# Shaping a three-helix minibinder for a MerR-type domain

A lone tryptophan sits in a loop of our binding site, among helices rich in leucines, isoleucines and charged side chains. The site belongs to an HTH merR-type domain-containing protein from Methyloligella, and the sequence here may be just one domain of it.

The target: MLDERDLVSKVEQLTVTRLRVWVSEGWIRPADTDAKAYSEADLARAALIRDLVDDLGVNEEEVPVILNLIDQIHGLRSELRVLVEAINELSDDSRTQLKERISLRRSKRIG

The starting binder, 63 residues in three helices: MSEKEAKLEKAKKMFKELLKEARKNGDGFDNPDIKEYLLEIVEFYALVKYGKELYKKYIDYFE

Computed backbone of the complex, before any changes:
């Protein structure tokens, strides 16, 4: 676990003041708010938020929107990975039929 | 400029242009195409800047 000073020292241009704002906004949620103890994942998240704002030009009101998108896509990718593994266990005939059904459904959505 | 720095600068420029496009449209951040491109660029940027090891720790947070 990292304390507040460790986290700030490891993230470019992060200050204790900025970090405390981000915690108060809920953008970073330490395991123990009272002890201000941070994980390696909190470090990665802090670095990401810093980059979004300082390097990539994201406004502070947009940060929670971008973070929510990132969190959602990781969940969807996890579910997709499970589906892909299941598809790879199918016979060649079943896999071909599945591809055809997907293609048919994509045509209906467009049409 | 190193290859890494060039990749990072290109990604920054692309992201900022796409951000401008998203802001012009009232529902731009809800547009699935814009969302997909924004996320792809952020992931590329993070992977180049921090490497696979640190980025993977962030992803594992959501398992």
């Amino acid at each position: 676990m990292l304390d507040e000073r460790d986290l700030v020292s490891k993230v470019e241009q992060l200050t204790v003041t900025r970090l405390r704002v981000w915690v108060s906004e809920g953008w970073i949620r330490p395991a123990d708010t009272d002890a201000k103890a941070y994980s390696e994942a909190d470090l990665a998240r802090a670095a990401l938020i810093r980059d979004l704002v300082d390097d990539l030009g994201v406004n502070e009101e947009e940060v929670p929107v971008i973070l929510n998108l990132i969190d959602q896509i990781h969940g969807l990718r996890s579910e997709l990975r499970v589906l892909v593994e299941a598809i790879n266990e199918l016979s060649d005939d079943s896999r071909t039929q599945l591809k055809e059904r997907i293609s048919l459904r994509r045509s209906k959505r467009i049409g | 400029m190193s290859e890494k720095e060039a990749k990072l600068e290109k990604a920054k420029k692309m992201f900022k242009e796409l951000l401008k496009e998203a802001r012009k449209n009232g529902d731009g951040f809800d547009n699935p195409d814009i969302k997909e491109y924004l996320l792809e660029i952020v992931e590329f940027y993070a992977l180049v800047k921090y490497g696979k090891e640190l980025y993977k720790k962030y992803i594992d947070y959501f398992e």

Every structure and outcome below comes from computation, and none has been confirmed by experiment. Each mutant is built on the best design so far, the incumbent, and compared with it.

Mutant 1. Methionine goes in place of the binder's Tyr58, on helix 3, and leucine in place of Tyr61, in the tail. Tyr58 rests on the target's Ala44 and His74, and Tyr61 on its Ala41. With these mutations, predicted binding is essentially unchanged, and the incumbent stays. Met58 trades His74 for the target's Leu48, while Leu61 shifts to its Arg45. Gains and losses may simply cancel.

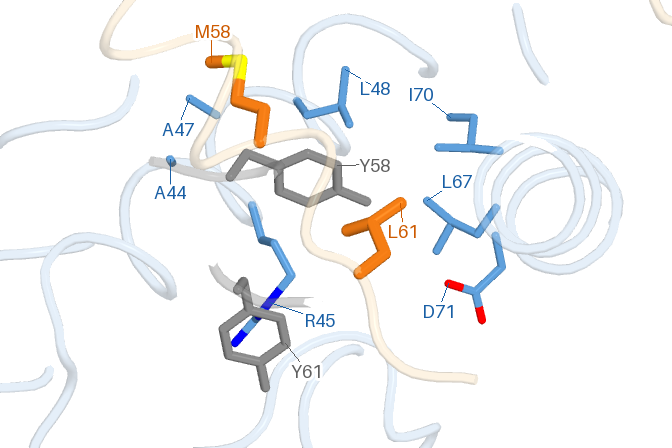
Methionine for Tyr58 and leucine for Tyr61 near the target's Ala44, Arg45 and Leu48, with old side chains gray, new ones orange and target residues blue. Only one of the repeated predictions is pictured each time, with dashes for its possible hydrogen bonds; the discussion ignores those that don't recur across predictions.

Mutant 2. Leucine replaces the binder's Phe29, a loop residue lying against the target's Glu62, Val65 and Ile66. Alanine replaces Lys49 of helix 2, which forms salt bridges to the target's Glu12, Asp51 and Asp55. This mutant is modelled as a worse binder than the incumbent and is dropped. Leu29 keeps the same partners, but Ala49 has no lasting contact. The missing salt bridges are a plausible cause, though the smaller side chain at 29 could also matter.

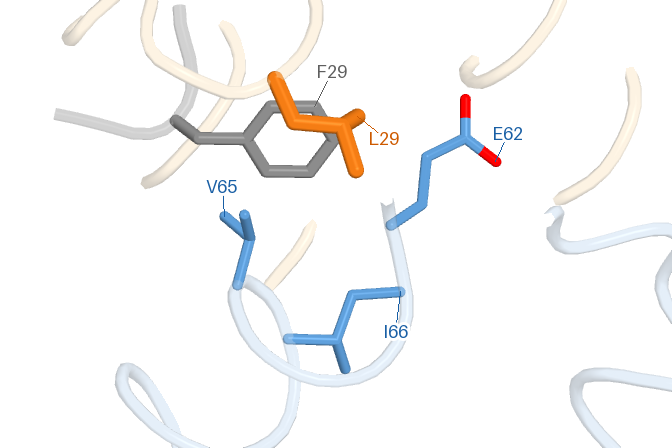
Leucine in place of Phe29, with the target's Glu62, Val65 and Ile66.

Mutant 3. Leucine goes in place of the binder's Val42, on helix 2, which only grazes the target's Leu48, Leu52 and Ile70. Methionine again replaces Tyr58, the neighbor of the target's Ala44 and His74. Against the incumbent, the mutant is predicted to bind tighter, and both mutations are carried forward. Leu42 settles against the side chains valine grazed, and Met58 meets Ala44 and Leu48. The binder's Tyr61 also gains hydrogen bonds to the target's Asp42 and Arg29 backbone. Better filling of a hydrophobic patch probably helps, but neither mutation is tested alone.

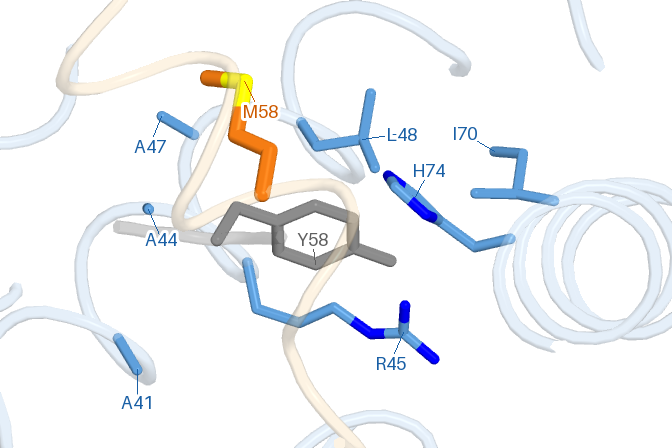
Methionine in place of Tyr58, with the target's Ala44, Leu48 and His74.

Mutant 4. Glutamine takes the place of the binder's Lys35, which leans from helix 2 onto the target's Leu69. The mutation improves predicted binding, giving a new incumbent. Gln35 touches the same leucine, so the contacts don't explain the gain. Perhaps a neutral side chain sits more comfortably than a charged one beside this greasy surface.

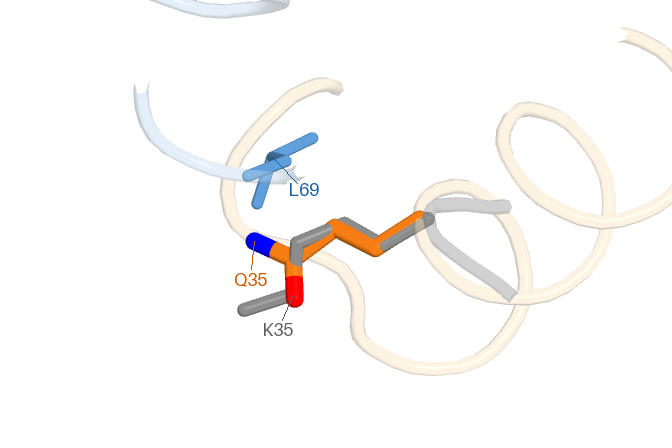
Glutamine in place of Lys35, with the target's Leu69.

Mutant 5. Phenylalanine replaces the binder's Tyr45, on helix 2, which lies against the target's Asp51 and Leu56 and hydrogen-bonds to its Asp55. The result is expected to bind about as well as the incumbent, so tyrosine stays. Phe45 preserves the packing but lacks the hydroxyl for the hydrogen bond, suggesting that the ring is the more useful part.

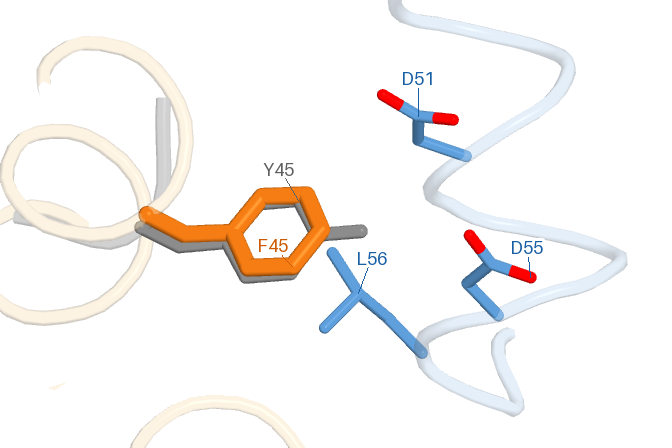
Phenylalanine in place of Tyr45, with the target's Asp51, Asp55 and Leu56.

Mutant 6. Proline goes in place of the binder's Leu19, which sits on helix 1 against the target's Gly57 and Val58. Methionine replaces Phe29, the ring on the target's Glu62, Val65 and Ile66. Next to the incumbent, this mutant binds far more weakly in the model and is discarded. Pro19 makes no stable contact, Met29 just brushes Ile66, and the binder's Arg23 loses its grip on Gly57 and Glu62. Proline lacks the backbone NH a helix needs and may distort this whole corner, although losing the ring could contribute.

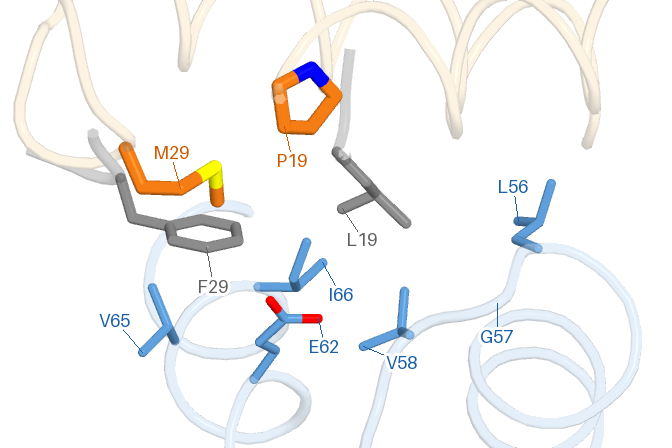
Proline for Leu19 and methionine for Phe29, with the target's Gly57, Val58, Glu62, Val65 and Ile66.

Mutant 7. Glutamate replaces the binder's Leu42, nestled against the target's Leu48, Leu52 and Ile70. Asparagine replaces Lys49, now paired with the target's Asp51 and Asp55. These mutations sharply weaken predicted binding, and the incumbent stands. The model cannot place the binder reliably, so there are no new contacts to read. Burying a charge among hydrocarbons is generally costly, and giving up salt bridges probably compounds it.

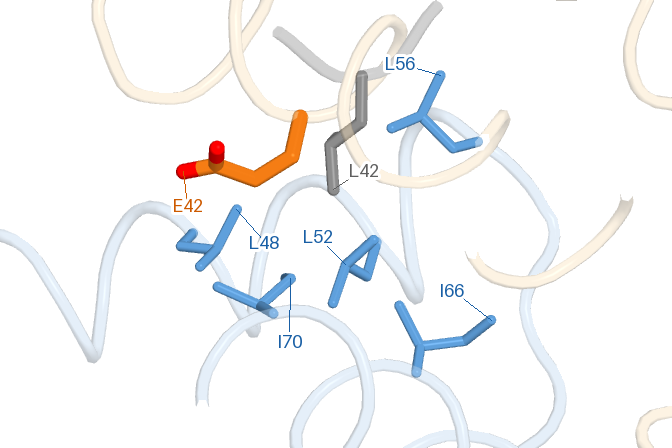
Glutamate in place of Leu42, overlaid on the incumbent's pose with the target's Leu48, Leu52 and Ile70.

Mutant 8. Histidine goes in place of the binder's Arg23, which reaches from helix 1 to hydrogen-bond with the target's Gly57 backbone and form a salt bridge with its Glu62. Asparagine replaces Tyr45, the ring on the target's Asp51 and Leu56. The mutant is predicted to be a much worse binder than the incumbent and is set aside. Its position on the target is uncertain. Histidine is shorter than arginine and mostly neutral, while asparagine covers less surface than tyrosine, so either could be responsible.

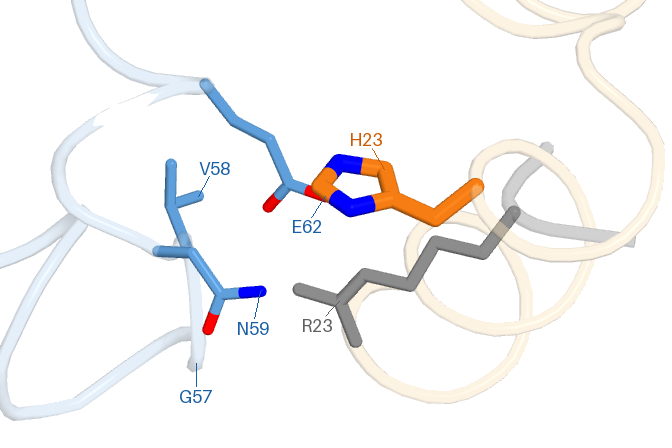
Histidine in place of Arg23, overlaid on the incumbent's pose with the target's Gly57 and Glu62.

Mutant 9. Lysine replaces the binder's Leu38, a helix 2 residue that scarcely reaches the target's Ile66. Glutamate replaces Lys49, the partner of the target's Asp51 and Asp55. Compared with the incumbent, expected binding is far weaker, and neither mutation is kept. No trustworthy complex emerges. Glu49 would face aspartates with a like charge, and Lys38 might disturb the binder's own packing.

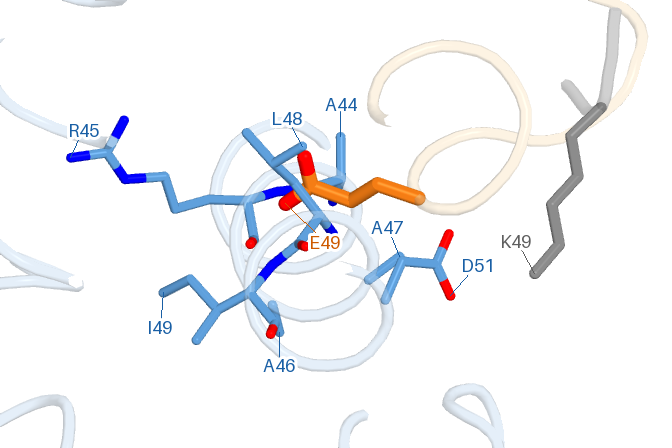
Glutamate in place of Lys49, overlaid on the incumbent's pose with the target's Ala47, Leu48 and Asp51.

Mutant 10. Threonine goes in place of the binder's Arg23, the link to the target's Gly57 and Glu62. Arginine replaces Tyr45, which contacts the target's Asp51, Asp55 and Leu56. Together they greatly reduce predicted binding, leaving the incumbent in place. The model finds no convincing arrangement. Arginine might seem a natural match for the aspartates, but any such benefit apparently fails to offset losing the ring at 45 and the long, charged side chain at 23.

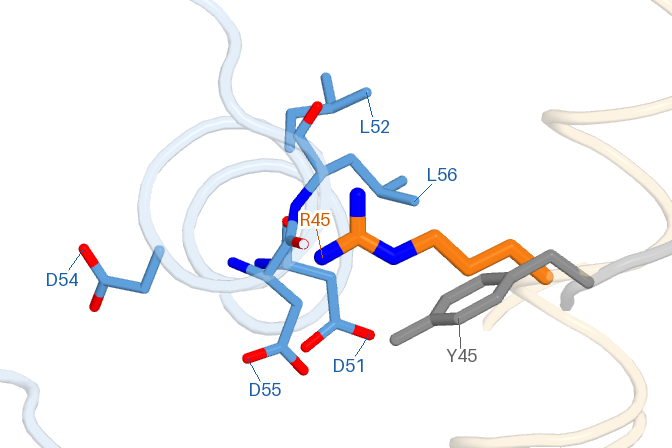
Arginine in place of Tyr45, overlaid on the incumbent's pose with the target's Asp51, Asp55 and Leu56.

Mutant 11. Lysine alone replaces the binder's Arg23, which holds the target's Gly57 backbone and Glu62. This mutant is computed to be a worse binder than the incumbent, so arginine remains. Lys23 keeps the salt bridge but loses the backbone hydrogen bond, and the binder's Leu19 slips off Gly57. Charge alone seems insufficient: arginine's broad guanidinium group can serve both partners at once.

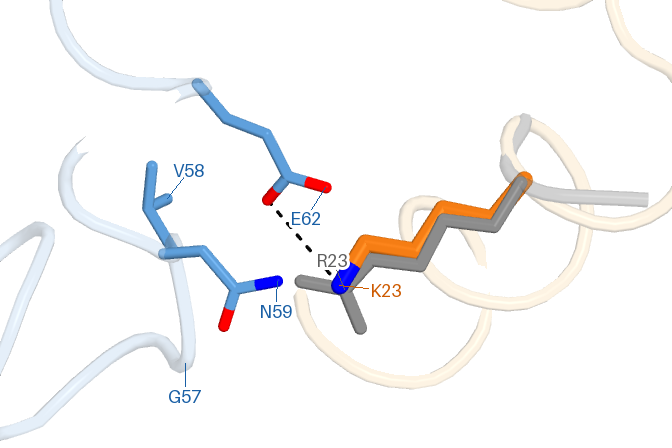
Lysine in place of Arg23, with the target's Gly57 and Glu62.

Mutant 12. Isoleucine takes the place of the binder's Lys12, which rests on the target's Asp55 and Leu56 from helix 1. Mutant and incumbent are predicted to bind about the same, and the incumbent stays. Ile12 touches only Leu56. The lysine has no salt bridge to Asp55 to lose, which may be why a hydrocarbon can stand in.

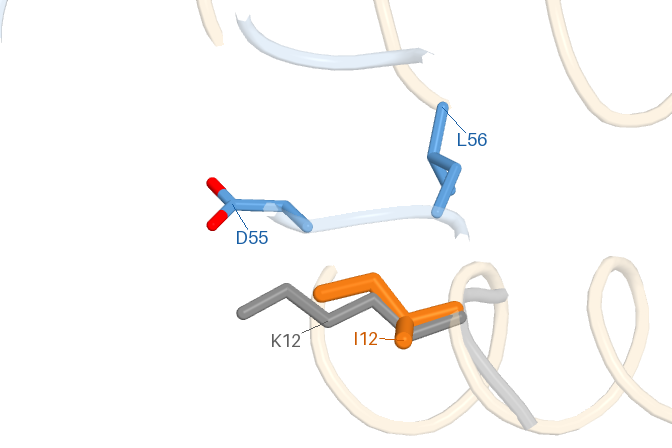
Isoleucine in place of Lys12, with the target's Asp55 and Leu56.

Mutant 13. Alanine replaces the binder's Ile59, on helix 3, whose backbone hydrogen-bonds to the target's His74. Tyrosine replaces Phe62, a tail residue lying on the target's Arg29 and Asp71. The mutations leave modelled binding essentially unchanged and are not adopted. Ala59 rests on His74 and Tyr62 on Asp71, while the binder's Asp60 lets go of His74. The tail seems to tolerate some reshuffling.

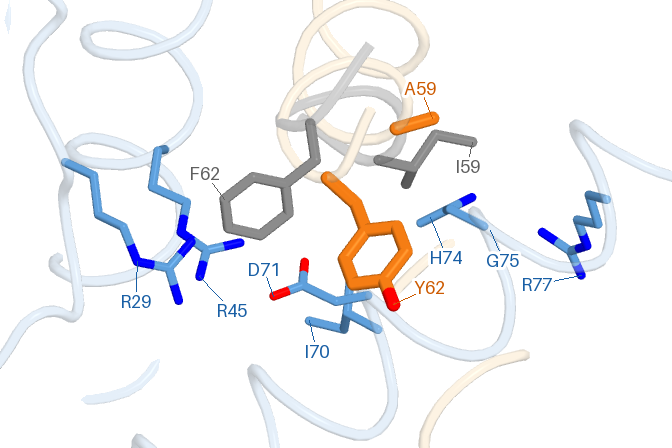
Alanine for Ile59 and tyrosine for Phe62, with the target's Arg29, Asp71 and His74.

Mutant 14. Glutamate goes in place of the binder's Leu54, on helix 3 against the target's Ala44. Asparagine replaces Phe62, the ring on the target's Arg29 and Asp71. The mutant is a better predicted binder and becomes the incumbent. Glu54 hardly reaches Ala44, but Asn62 hydrogen-bonds to both Arg29 and Asp71, and the binder's Glu63 gains a hydrogen bond to the target's His74. An amide can both donate and accept, which plausibly suits this charged pair, though Glu54 may share the credit.

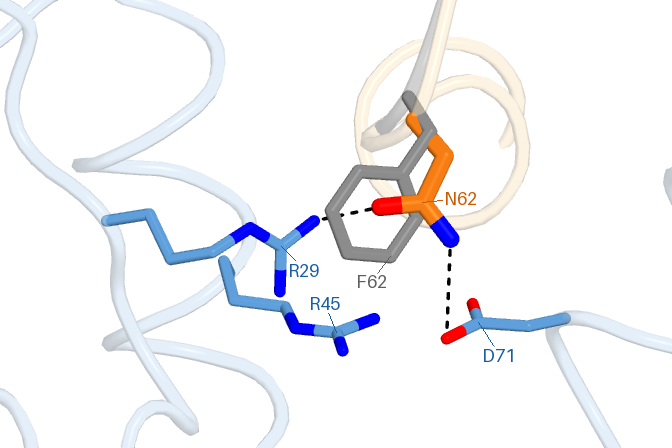
Asparagine in place of Phe62, with the target's Arg29 and Asp71.

Mutant 15. Glutamine replaces the binder's Glu43, which forms a salt bridge from helix 2 to the target's Arg77. Serine replaces Lys49, paired with the target's Asp51 and Asp55. Set against the incumbent, the mutant is expected to bind far more weakly and is dropped. Gln43 only skims Arg77, and Ser49 finds no consistent partner. Removing charge pairs at both positions likely explains the fall, in unknown proportions.

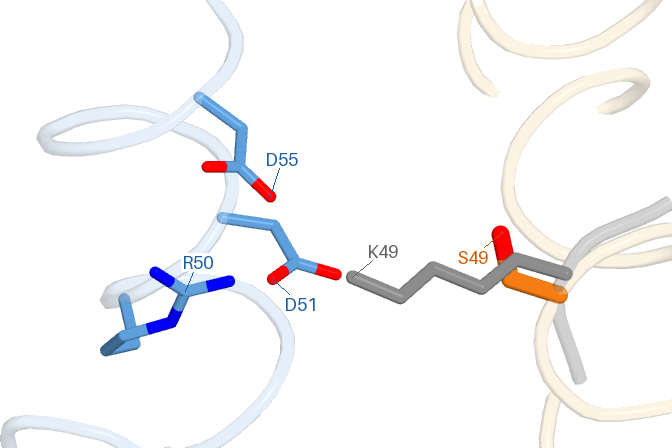
Serine in place of Lys49, with the target's Arg50, Asp51 and Asp55.

Mutant 16. Leucine replaces both the binder's Ile59, whose backbone bonds to the target's His74, and its Tyr61. That tyrosine now lies against the target's Arg29, Ala41, Asp42 and Arg45, hydrogen-bonding to Asp42 and the Arg29 backbone. These mutations weaken predicted binding, so the incumbent holds. Leu59 rests on His74 and Leu61 on the target's Arg45 and Asp71, but the hydrogen bonds are gone, as is the binder's Asp60 link to His74. Leu61 may have been tolerated in mutant 1 because tyrosine then had no such bonds to lose.

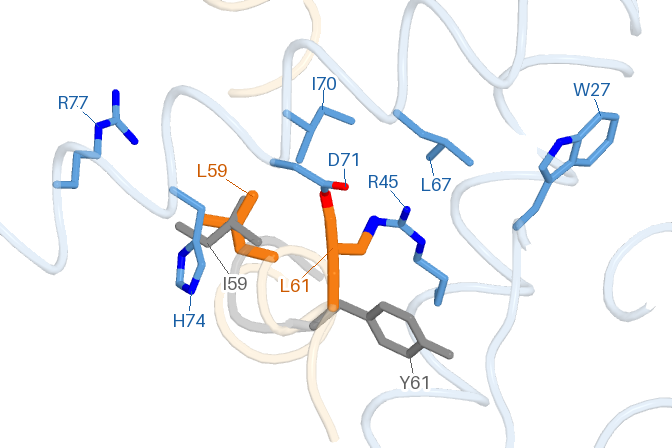
Leucines for Ile59 and Tyr61, with the target's Arg45, Asp71 and His74.

The best design overall is mutant 14, carrying Gln35, Leu42, Glu54, Met58 and Asn62. It is predicted to bind far better than the start, with a confidently modelled interface.

Its sequence: MSEKEAKLEKAKKMFKELLKEARKNGDGFDNPDIQEYLLEILEFYALVKYGKEEYKKMIDYNE

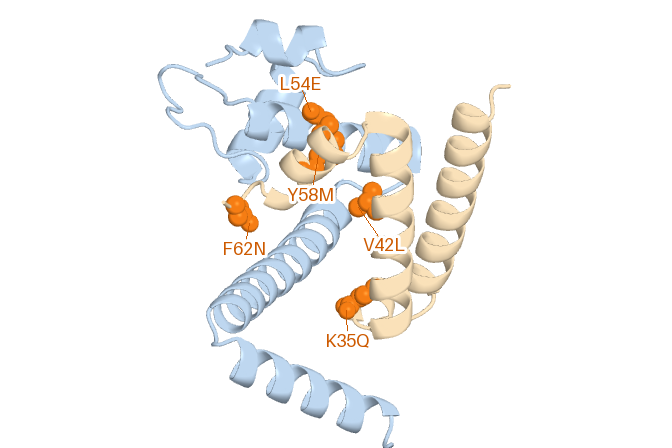
The final complex, with the target pale blue, the binder pale orange and side chains that differ from the start as orange spheres.

So what does this target want? In the middle, the predictions favor hydrophobic coverage: the binder's Leu42 against the target's Leu48, Leu52 and Ile70, with Met58 alongside. They favor keeping the binder's Leu19 and Phe29 over the target's Val58, Val65 and Ile66, and an aromatic ring at binder position 45 against its Leu56. At 35, neutral glutamine does better than lysine.

Around that core, they favor matched polar groups. The binder's Arg23 engages the target's Gly57 backbone and Glu62, its Lys49 meets Asp51 and Asp55, and its Glu43 meets Arg77. The tail's Tyr61 and Asn62 supply hydrogen bonds to the target's Arg29, Asp42 and Asp71. The predictions disfavor even lysine at 23 and, judging only from paired mutations, proline in helix 1, a charge at 42 and any loss of the positive charge at 49.